Researcher: The target is a bacterial response regulatory domain-containing protein, possibly just one domain of it, and the binder is an 89-residue helical minibinder.

Target sequence: MAKIAIVEDDLAIAQMYRLKFEAEGHKVEIAENGKLGLELCKQMKPDVVLLDLMMPEMNGDEMLEHMRSSDWGKHTKVIILTNVGEQEAPESLKKLGVTAFIVKAEMTPKQVSELVKQQVG

Starting binder: SPARSARITRLLFKIATAVDKGNMSKKLRKLLSKLFIELLEKYSVDELVSALIEYFDLEDTKEMRRRVRKILLGYLKKIKDYFEKHENQ

A model of the two together, with the target as the first chain:
Amino acid sequence: MAKIAIVEDDLAIAQMYRLKFEAEGHKVEIAENGKLGLELCKQMKPDVVLLDLMMPEMNGDEMLEHMRSSDWGKHTKVIILTNVGEQEAPESLKKLGVTAFIVKAEMTPKQVSELVKQQVG
Amino acid sequence: SPARSARITRLLFKIATAVDKGNMSKKLRKLLSKLFIELLEKYSVDELVSALIEYFDLEDTKEMRRRVRKILLGYLKKIKDYFEKHENQ
Repeated sequence: MAKIAIVEDDLAIAQMYRLKFEAEGHKVEIAENGKLGLELCKQMKPDVVLLDLMMPEMNGDEMLEHMRSSDWGKHTKVIILTNVGEQEAPESLKKLGVTAFIVKAEMTPKQVSELVKQQVG
Repeated sequence: SPARSARITRLLFKIATAVDKGNMSKKLRKLLSKLFIELLEKYSVDELVSALIEYFDLEDTKEMRRRVRKILLGYLKKIKDYFEKHENQ
């Protein structure tokens, strides 16, 4: 049992990932942009955050910068789950401490779930 | 099939994402509207639910199908409403 935050503006896919993680016994909350994601993570204090990079209002790398500057979020495990290729991702991510970088097209939802289990299990 | 389920699921989510952003060109909107109609003519709701369940590696139980169906129908309605709104423009 882990607390998982999904920060993703595509609510259809976020809700499907919620169903998968809830079926595996996790508590899941969704935020649809980086600003709401910061608020969610501050309140929820998740064990892991699945974070998309390209979102309206606040991009995922901007959200992560804010998290790492805070007392409550400087150690939170963050897995990037995005359509952006790793070579096109902001270089600043290397300094911010991500647990894993997942390109959605390269991993199935089953493989994503297995990686999350390794981190929280 | 896993390949068929992936194609169905990716198309549906691409359309849903484009509708959520709401800034499509007129040309793209007409293309996606046509693809959406063709998808619904080819597959029943139950077949779309099955594709989502297979793609996300979920248990195919009555309860899971009910939950996935609710998510799916909500997005189908949002997509339909978007395209109908712009049909008169």

What is the site like?

Modeller: The target's helices present hydrophobic residues, including Ile13, Met16, Leu19 and Pro109, alongside Lys20. Nearby loops carry the acidic Asp9, Asp10 and Asp52. All structures and binding effects here are computed predictions rather than measurements.

Researcher: Each variant edits the best binder so far, the reference, and is compared with it. What about Phe13→Asp with Phe56→Leu?

Modeller: Phe13 rests against target Ala12 and Ile13, and Phe56 against target Met16, Tyr17 and Pro109. The pair is predicted to be strongly deleterious. No reliable bound arrangement emerges. Losing both rings probably removes important hydrophobic contact, though their effects can't be separated.

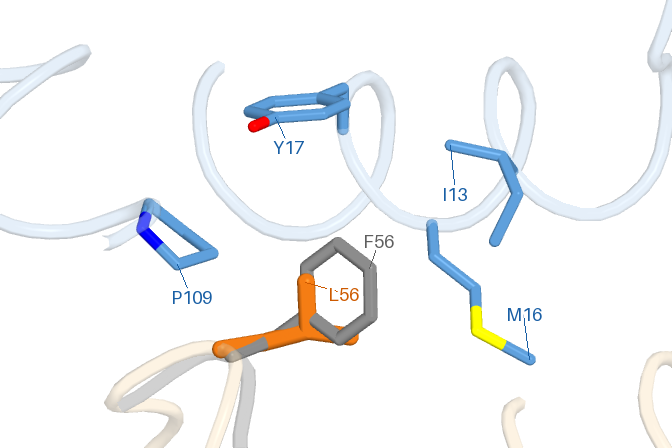
Binder Phe56→Leu is shown with the old side chain gray, the new one orange, and target Ile13, Met16, Tyr17 and Pro109 blue. Here and below, any dashes link polar atoms that lie close in one sampled model; only those that persist from model to model count as bonds in the text.

Researcher: And Phe56→Leu with Ile71→Thr?

Modeller: Ile71 lies across target Gln15, Met16 and Leu19, sharing Met16 with binder Phe56. Predicted affinity falls sharply. Again the binder cannot be placed with confidence, perhaps because two smaller side chains leave the hydrophobic patch poorly covered.

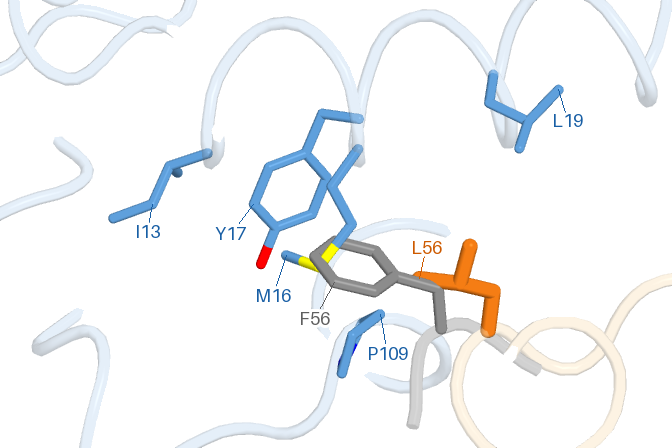
Binder Phe56→Leu appears beside target Ile13, Met16, Tyr17, Leu19 and Pro109.

Researcher: What happens with Leu52→Lys, Phe56→Trp and Asp57→Arg?

Modeller: Leu52 grazes target Met16, Phe56 covers the hydrophobic patch, and Asp57 forms a salt bridge with target Lys20. This variant underperforms badly in silico. Trp56 still reaches the patch, but Lys52 has no lasting contact, and Arg57 loses the bridge while sitting near target Lys110. Binder Val68 also leaves target Met16. Charge repulsion plausibly contributes.

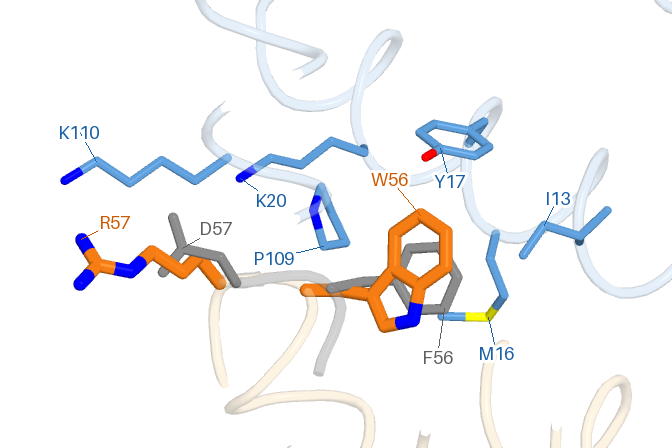
Binder Phe56→Trp and Asp57→Arg are drawn with target Met16, Tyr17, Lys20, Pro109 and Lys110.

Researcher: How about Thr17→Lys and Ile71→Gln?

Modeller: Thr17 hydrogen-bonds to target Asp10, and Ile71 spans target Gln15, Met16 and Leu19. The combination is predicted to be neutral, so the reference stays. Lys17 only brushes target Asp10 and Asn83, and Gln71 keeps just Gln15. The contacts don't explain why these losses are tolerated.

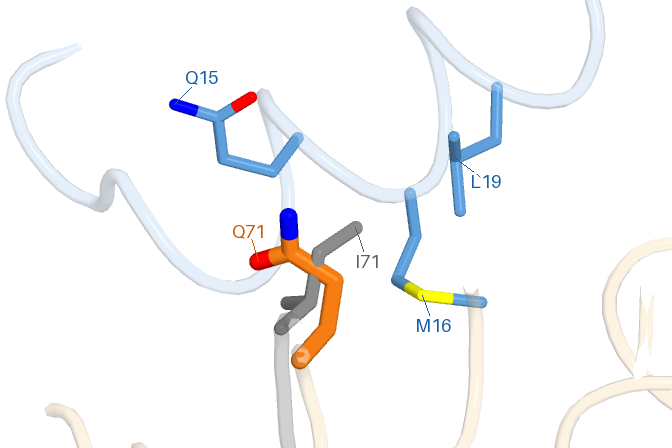
Binder Ile71→Gln is shown with target Gln15, Met16 and Leu19.

Researcher: Arg67→Asn with Ile71→Met?

Modeller: Both original residues touch target Leu19. These edits are predicted to weaken binding. Met71 retains isoleucine's partners, but Asn67 hardly reaches Leu19, and binder Val68 loses target Met16. Looser packing along this binder helix is a possible cause.

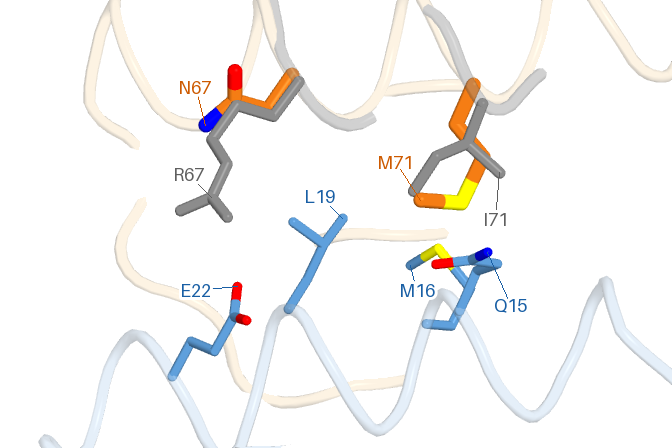
Binder Ile71→Met and Arg67→Asn appear with target Gln15, Met16, Leu19 and Glu22.

Researcher: What about Lys42→Glu and Arg67→Lys?

Modeller: Lys42 has no consistent target partner, while Arg67 leans on target Leu19. Predicted affinity is essentially unchanged, and neither edit is kept. Glu42 stays out of contact and Lys67 still meets Leu19, suggesting that lysine's long hydrocarbon stem can stand in for arginine's.

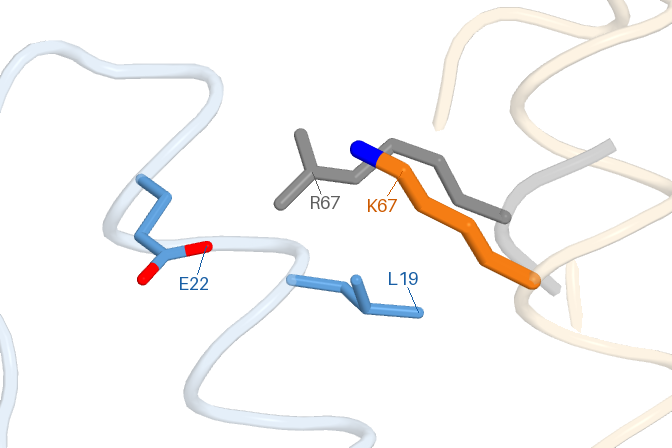
Binder Arg67→Lys is drawn beside target Leu19 and Glu22.

Researcher: And Phe13→Trp with Asp20→Thr?

Modeller: Phe13 contacts target Ala12 and Ile13, while Asp20 skims target Asp9 and Leu11. The pair is predicted to be beneficial and becomes the reference. Trp13 reaches target Ile13, Tyr17 and Lys104, and Thr20 settles against target Asp9 and Asp10. Binder Lys21 gains a salt bridge to target Asp52, and binder Thr17 shifts its hydrogen bond to target Asn83. Removing a negative charge beside the acidic loop may help, but neither edit is tested alone.

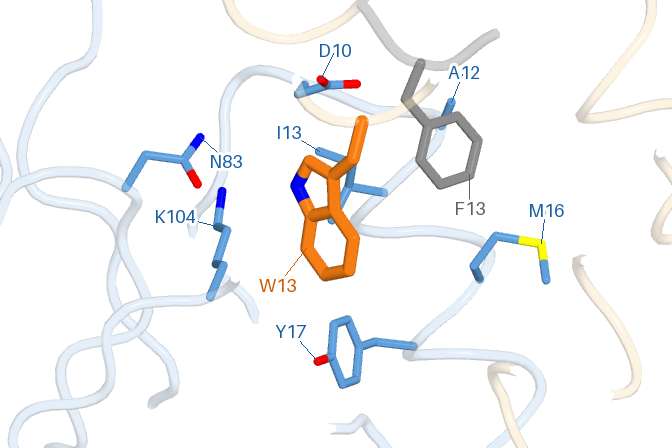
Binder Phe13→Trp is shown among target Ala12, Ile13, Met16, Tyr17 and Lys104.

Researcher: What do Lys21→Arg and Arg67→Ile do?

Modeller: Lys21 bridges to target Asp9 and Asp52 and hydrogen-bonds to the target's Met54 backbone. Arg67 touches target Leu19 and pairs with target Glu22. The variant roughly ties in silico and is set aside. Arg21 merely grazes Met54, and Ile67 keeps only Leu19. A new hydrogen bond from binder Arg10 to the target's Ala105 backbone may offset some of the loss.

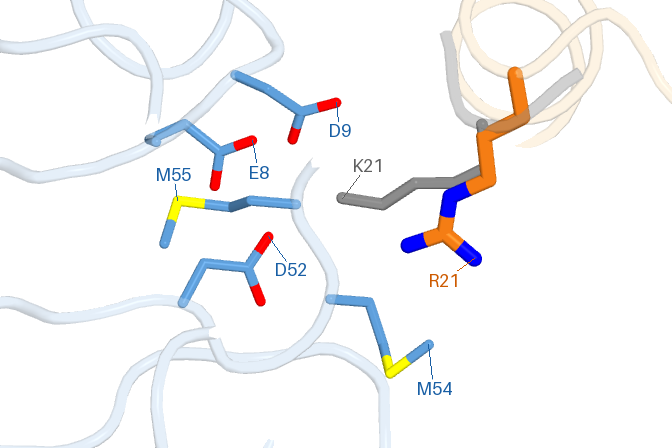
Binder Lys21→Arg appears with target Glu8, Asp9, Asp52, Met54 and Met55.

Researcher: Leu58→Ile with Tyr75→Arg?

Modeller: Leu58 sits against target Leu19 and Lys20, and Tyr75 against target Ala12. Predicted binding holds level, leaving the reference in place. Ile58 loses Leu19, while Arg75 adds a salt bridge to target Asp10. Binder Trp13 and Thr17 also shed contacts, so gains and losses may cancel.

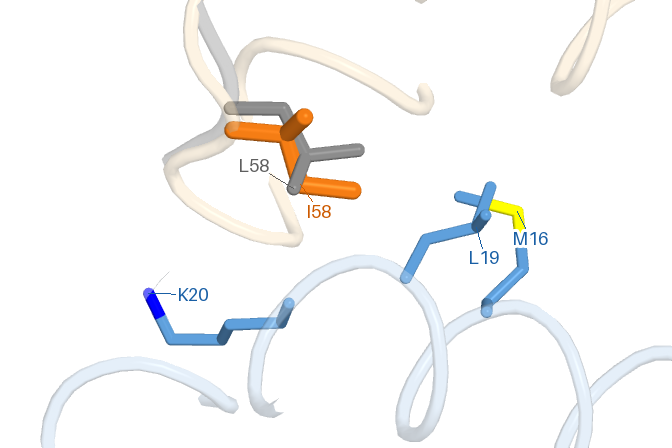
Binder Leu58→Ile is drawn with target Met16, Leu19 and Lys20.

Researcher: How do Ala16→Gly, Tyr75→Glu and Glu87→Ala fare?

Modeller: Binder Ala16 lightly touches target Asp10, Tyr75 meets target Ala12, and Glu87 has no regular partner. This variant outperforms the reference in silico, and all three edits carry forward. Gly16 and Ala87 add no contacts, and Glu75 keeps Ala12 but brings its negative charge near Asp10. Elsewhere, binder Lys78 bridges to Asp10, and Trp13 trades target Tyr17 and Lys104 for Met16. The benefit may be indirect, and no single edit can be credited.

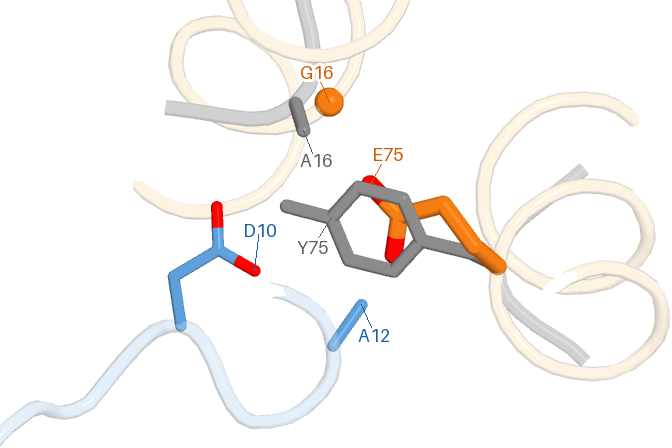
Binder Tyr75→Glu and Ala16→Gly are shown near target Asp10 and Ala12.

Researcher: What about Ile71→Ser and Glu75→Ile?

Modeller: Ile71 now covers target Ala12, Gln15, Met16 and Leu19, and Glu75 also touches Ala12. The edits are predicted to destabilize the complex substantially. Ile75 retains Ala12, but Ser71 reaches only Met16. The small polar serine probably costs more in packing than removing the acid returns.

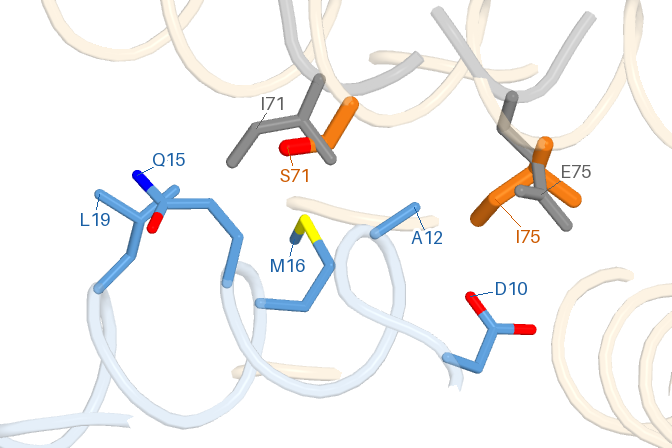
Binder Ile71→Ser and Glu75→Ile appear with target Asp10, Ala12, Gln15, Met16 and Leu19.

Researcher: And Thr20→Arg with Glu75→Asn?

Modeller: Thr20 contacts target Asp9, while Glu75 lies against target Ala12, near Asp10. The predicted effect is neutral, and the reference stands. Arg20 forms salt bridges with both aspartates and Asn75 keeps Ala12. However, binder Lys78 loses its bridge and binder Lys21 its hydrogen bond to target Met54, so the new interactions may simply replace old ones.

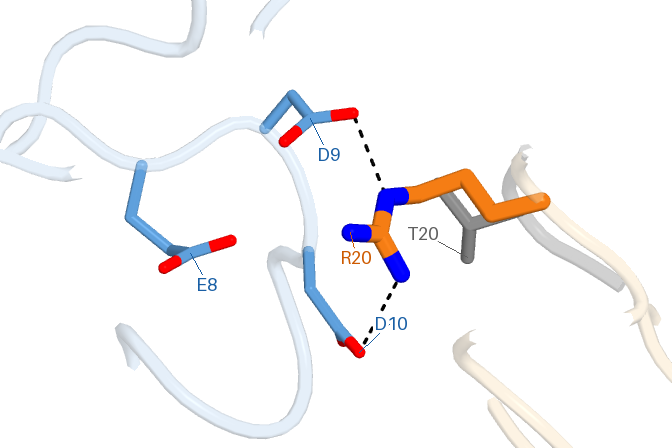
Binder Thr20→Arg is drawn beside target Glu8, Asp9 and Asp10.

Researcher: Lys21→His with Ile71→Gln?

Modeller: Lys21 engages target Asp9 and the Met54 backbone, and Ile71 covers target Ala12, Gln15, Met16 and Leu19. Predicted affinity falls steeply. His21 makes only glancing contact, Gln71 keeps Gln15 and Met16, and binder Trp13 and Leu58 lose some packing. Gln71 and a different replacement of Lys21 each appear in earlier neutral variants, so the cost may depend on histidine, on the changed reference, or on disturbing both regions together.

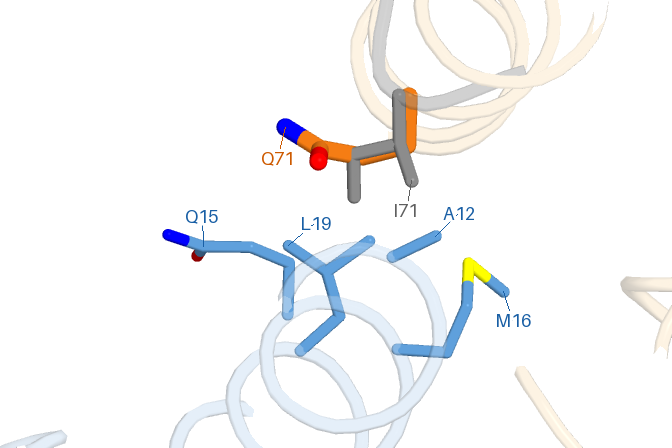
Binder Ile71→Gln is shown with target Ala12, Gln15, Met16 and Leu19.

Researcher: What happens with Asp57→Leu, Leu58→Phe and Ile71→Glu?

Modeller: Asp57 pairs with target Lys20, Leu58 touches target Leu19 and Lys20, and Ile71 lies over the patch around target Met16. The trio is predicted to weaken binding greatly. There is no trustworthy bound structure to inspect, but losing a salt bridge and putting a charge against hydrophobic surface are both plausible costs.

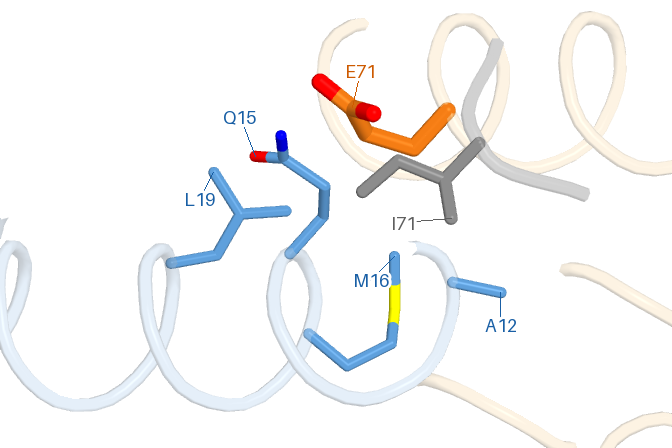
Binder Ile71→Glu appears beside target Ala12, Gln15, Met16 and Leu19.

Researcher: How about Trp13→Phe and Glu75→Tyr?

Modeller: Trp13 touches target Ile13 and Met16, and Glu75 meets target Ala12 close to Asp10. Predicted affinity rises, making this the reference. Phe13 keeps Ile13, while Tyr75 lies against Ala12 and Asp10 and hydrogen-bonds to the latter. Binder Lys78 loses its bridge, but the binder's Thr17 backbone bonds to Asp10, and its Arg10 to the target's Ala105 backbone. Replacing a repelling charge with a hydrogen-bond donor may help, though the share due to Phe13 is unknown.

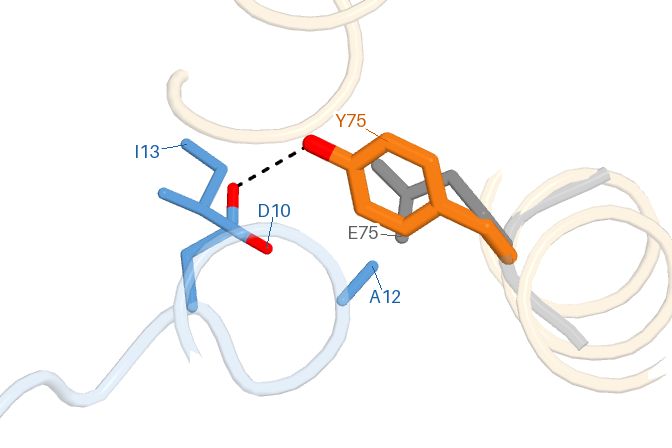
Binder Glu75→Tyr is drawn with target Asp10, Ala12 and Ile13.

Researcher: Thr17→Glu with Leu73→Asn?

Modeller: Thr17 hydrogen-bonds to target Asp10 through side chain and backbone, and Leu73 has no stable target contact. Predicted binding hardly moves, so neither edit is adopted. Asn73 remains out of contact. Glu17 bonds to target Asn83 and bridges to target Lys104, but also approaches target Glu8 and Asp52, so attraction and repulsion may balance.

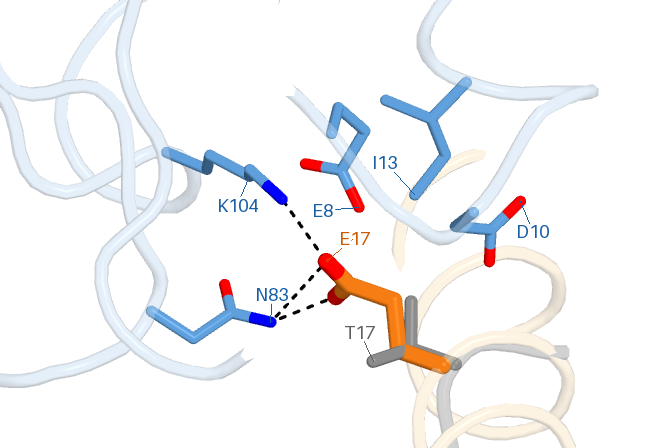
Binder Thr17→Glu is shown among target Glu8, Asp10, Ile13, Asn83 and Lys104.

Researcher: And Ser33→Arg, Arg67→Lys and His86→Arg?

Modeller: Of these, only Arg67 consistently meets the target, at Leu19 and Glu22. The variant is predicted to be neutral and is not kept. Neither new arginine finds a partner, and Lys67 retains Leu19 without the Glu22 salt bridge, which suggests that bridge contributes little.

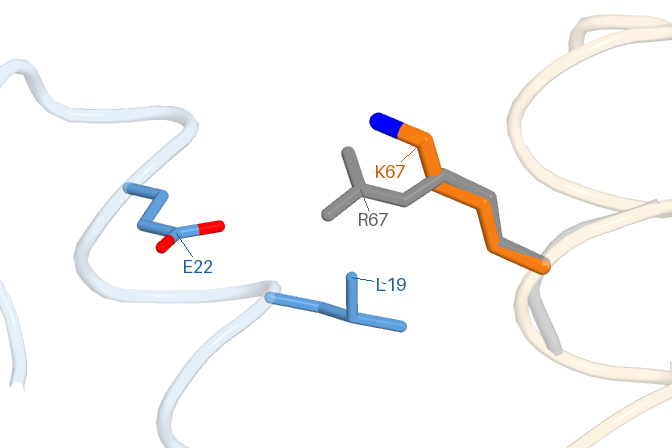
Binder Arg67→Lys appears with target Leu19 and Glu22.

Researcher: Which design is best overall?

Modeller: The variant that restores Phe13 and Tyr75: SPARSARITRLLFKIGTAVTKGNMSKKLRKLLSKLFIELLEKYSVDELVSALIEYFDLEDTKEMRRRVRKILLGYLKKIKDYFEKHANQ

It far outperforms the start in silico, with a confidently predicted interface, yet differs only by Ala16→Gly, Asp20→Thr and Glu87→Ala. Removing the acid beside target Asp9 is an appealing explanation, but none of the three is isolated.

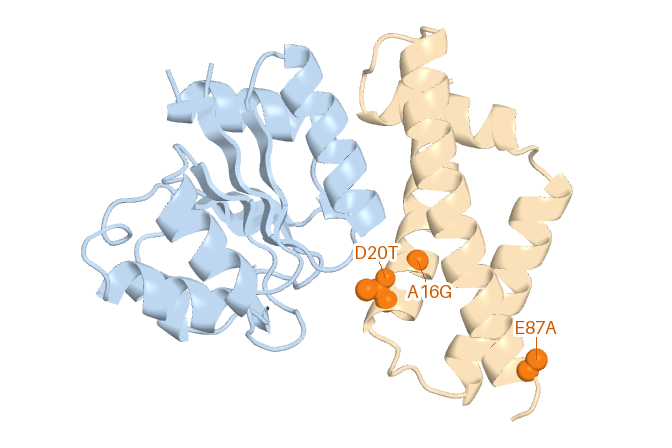
The final complex is shown with the target pale blue, the binder pale orange, and side chains that differ from the start as orange spheres.

Researcher: So what does this target want from a binder?

Modeller: The predictions favor hydrophobic cover for the target's helices: binder Phe56 over target Met16, Tyr17 and Pro109, Ile71 over target Met16 and Leu19, and an aromatic residue at binder position 13 against target Ile13. Binder Tyr55, Leu58, Met64 and Val68 extend that cover, and position 67 appears to accept arginine, lysine or isoleucine against target Leu19.

Around this patch, they favor complementary polar groups. Binder Asp57 pairs with target Lys20, and Lys21 with target Asp9 and Asp52, while binder Thr17 and Tyr75 hydrogen-bond to target Asp10. Binder position 20 seems better without an acid.

They argue against shrinking Phe56, putting a small polar or acidic residue at binder position 71, or placing positive charge near target Lys20 and Lys110, although each warning comes from combined edits. New salt bridges often leave predicted affinity level, so the predictions favor preserving the hydrophobic packing first.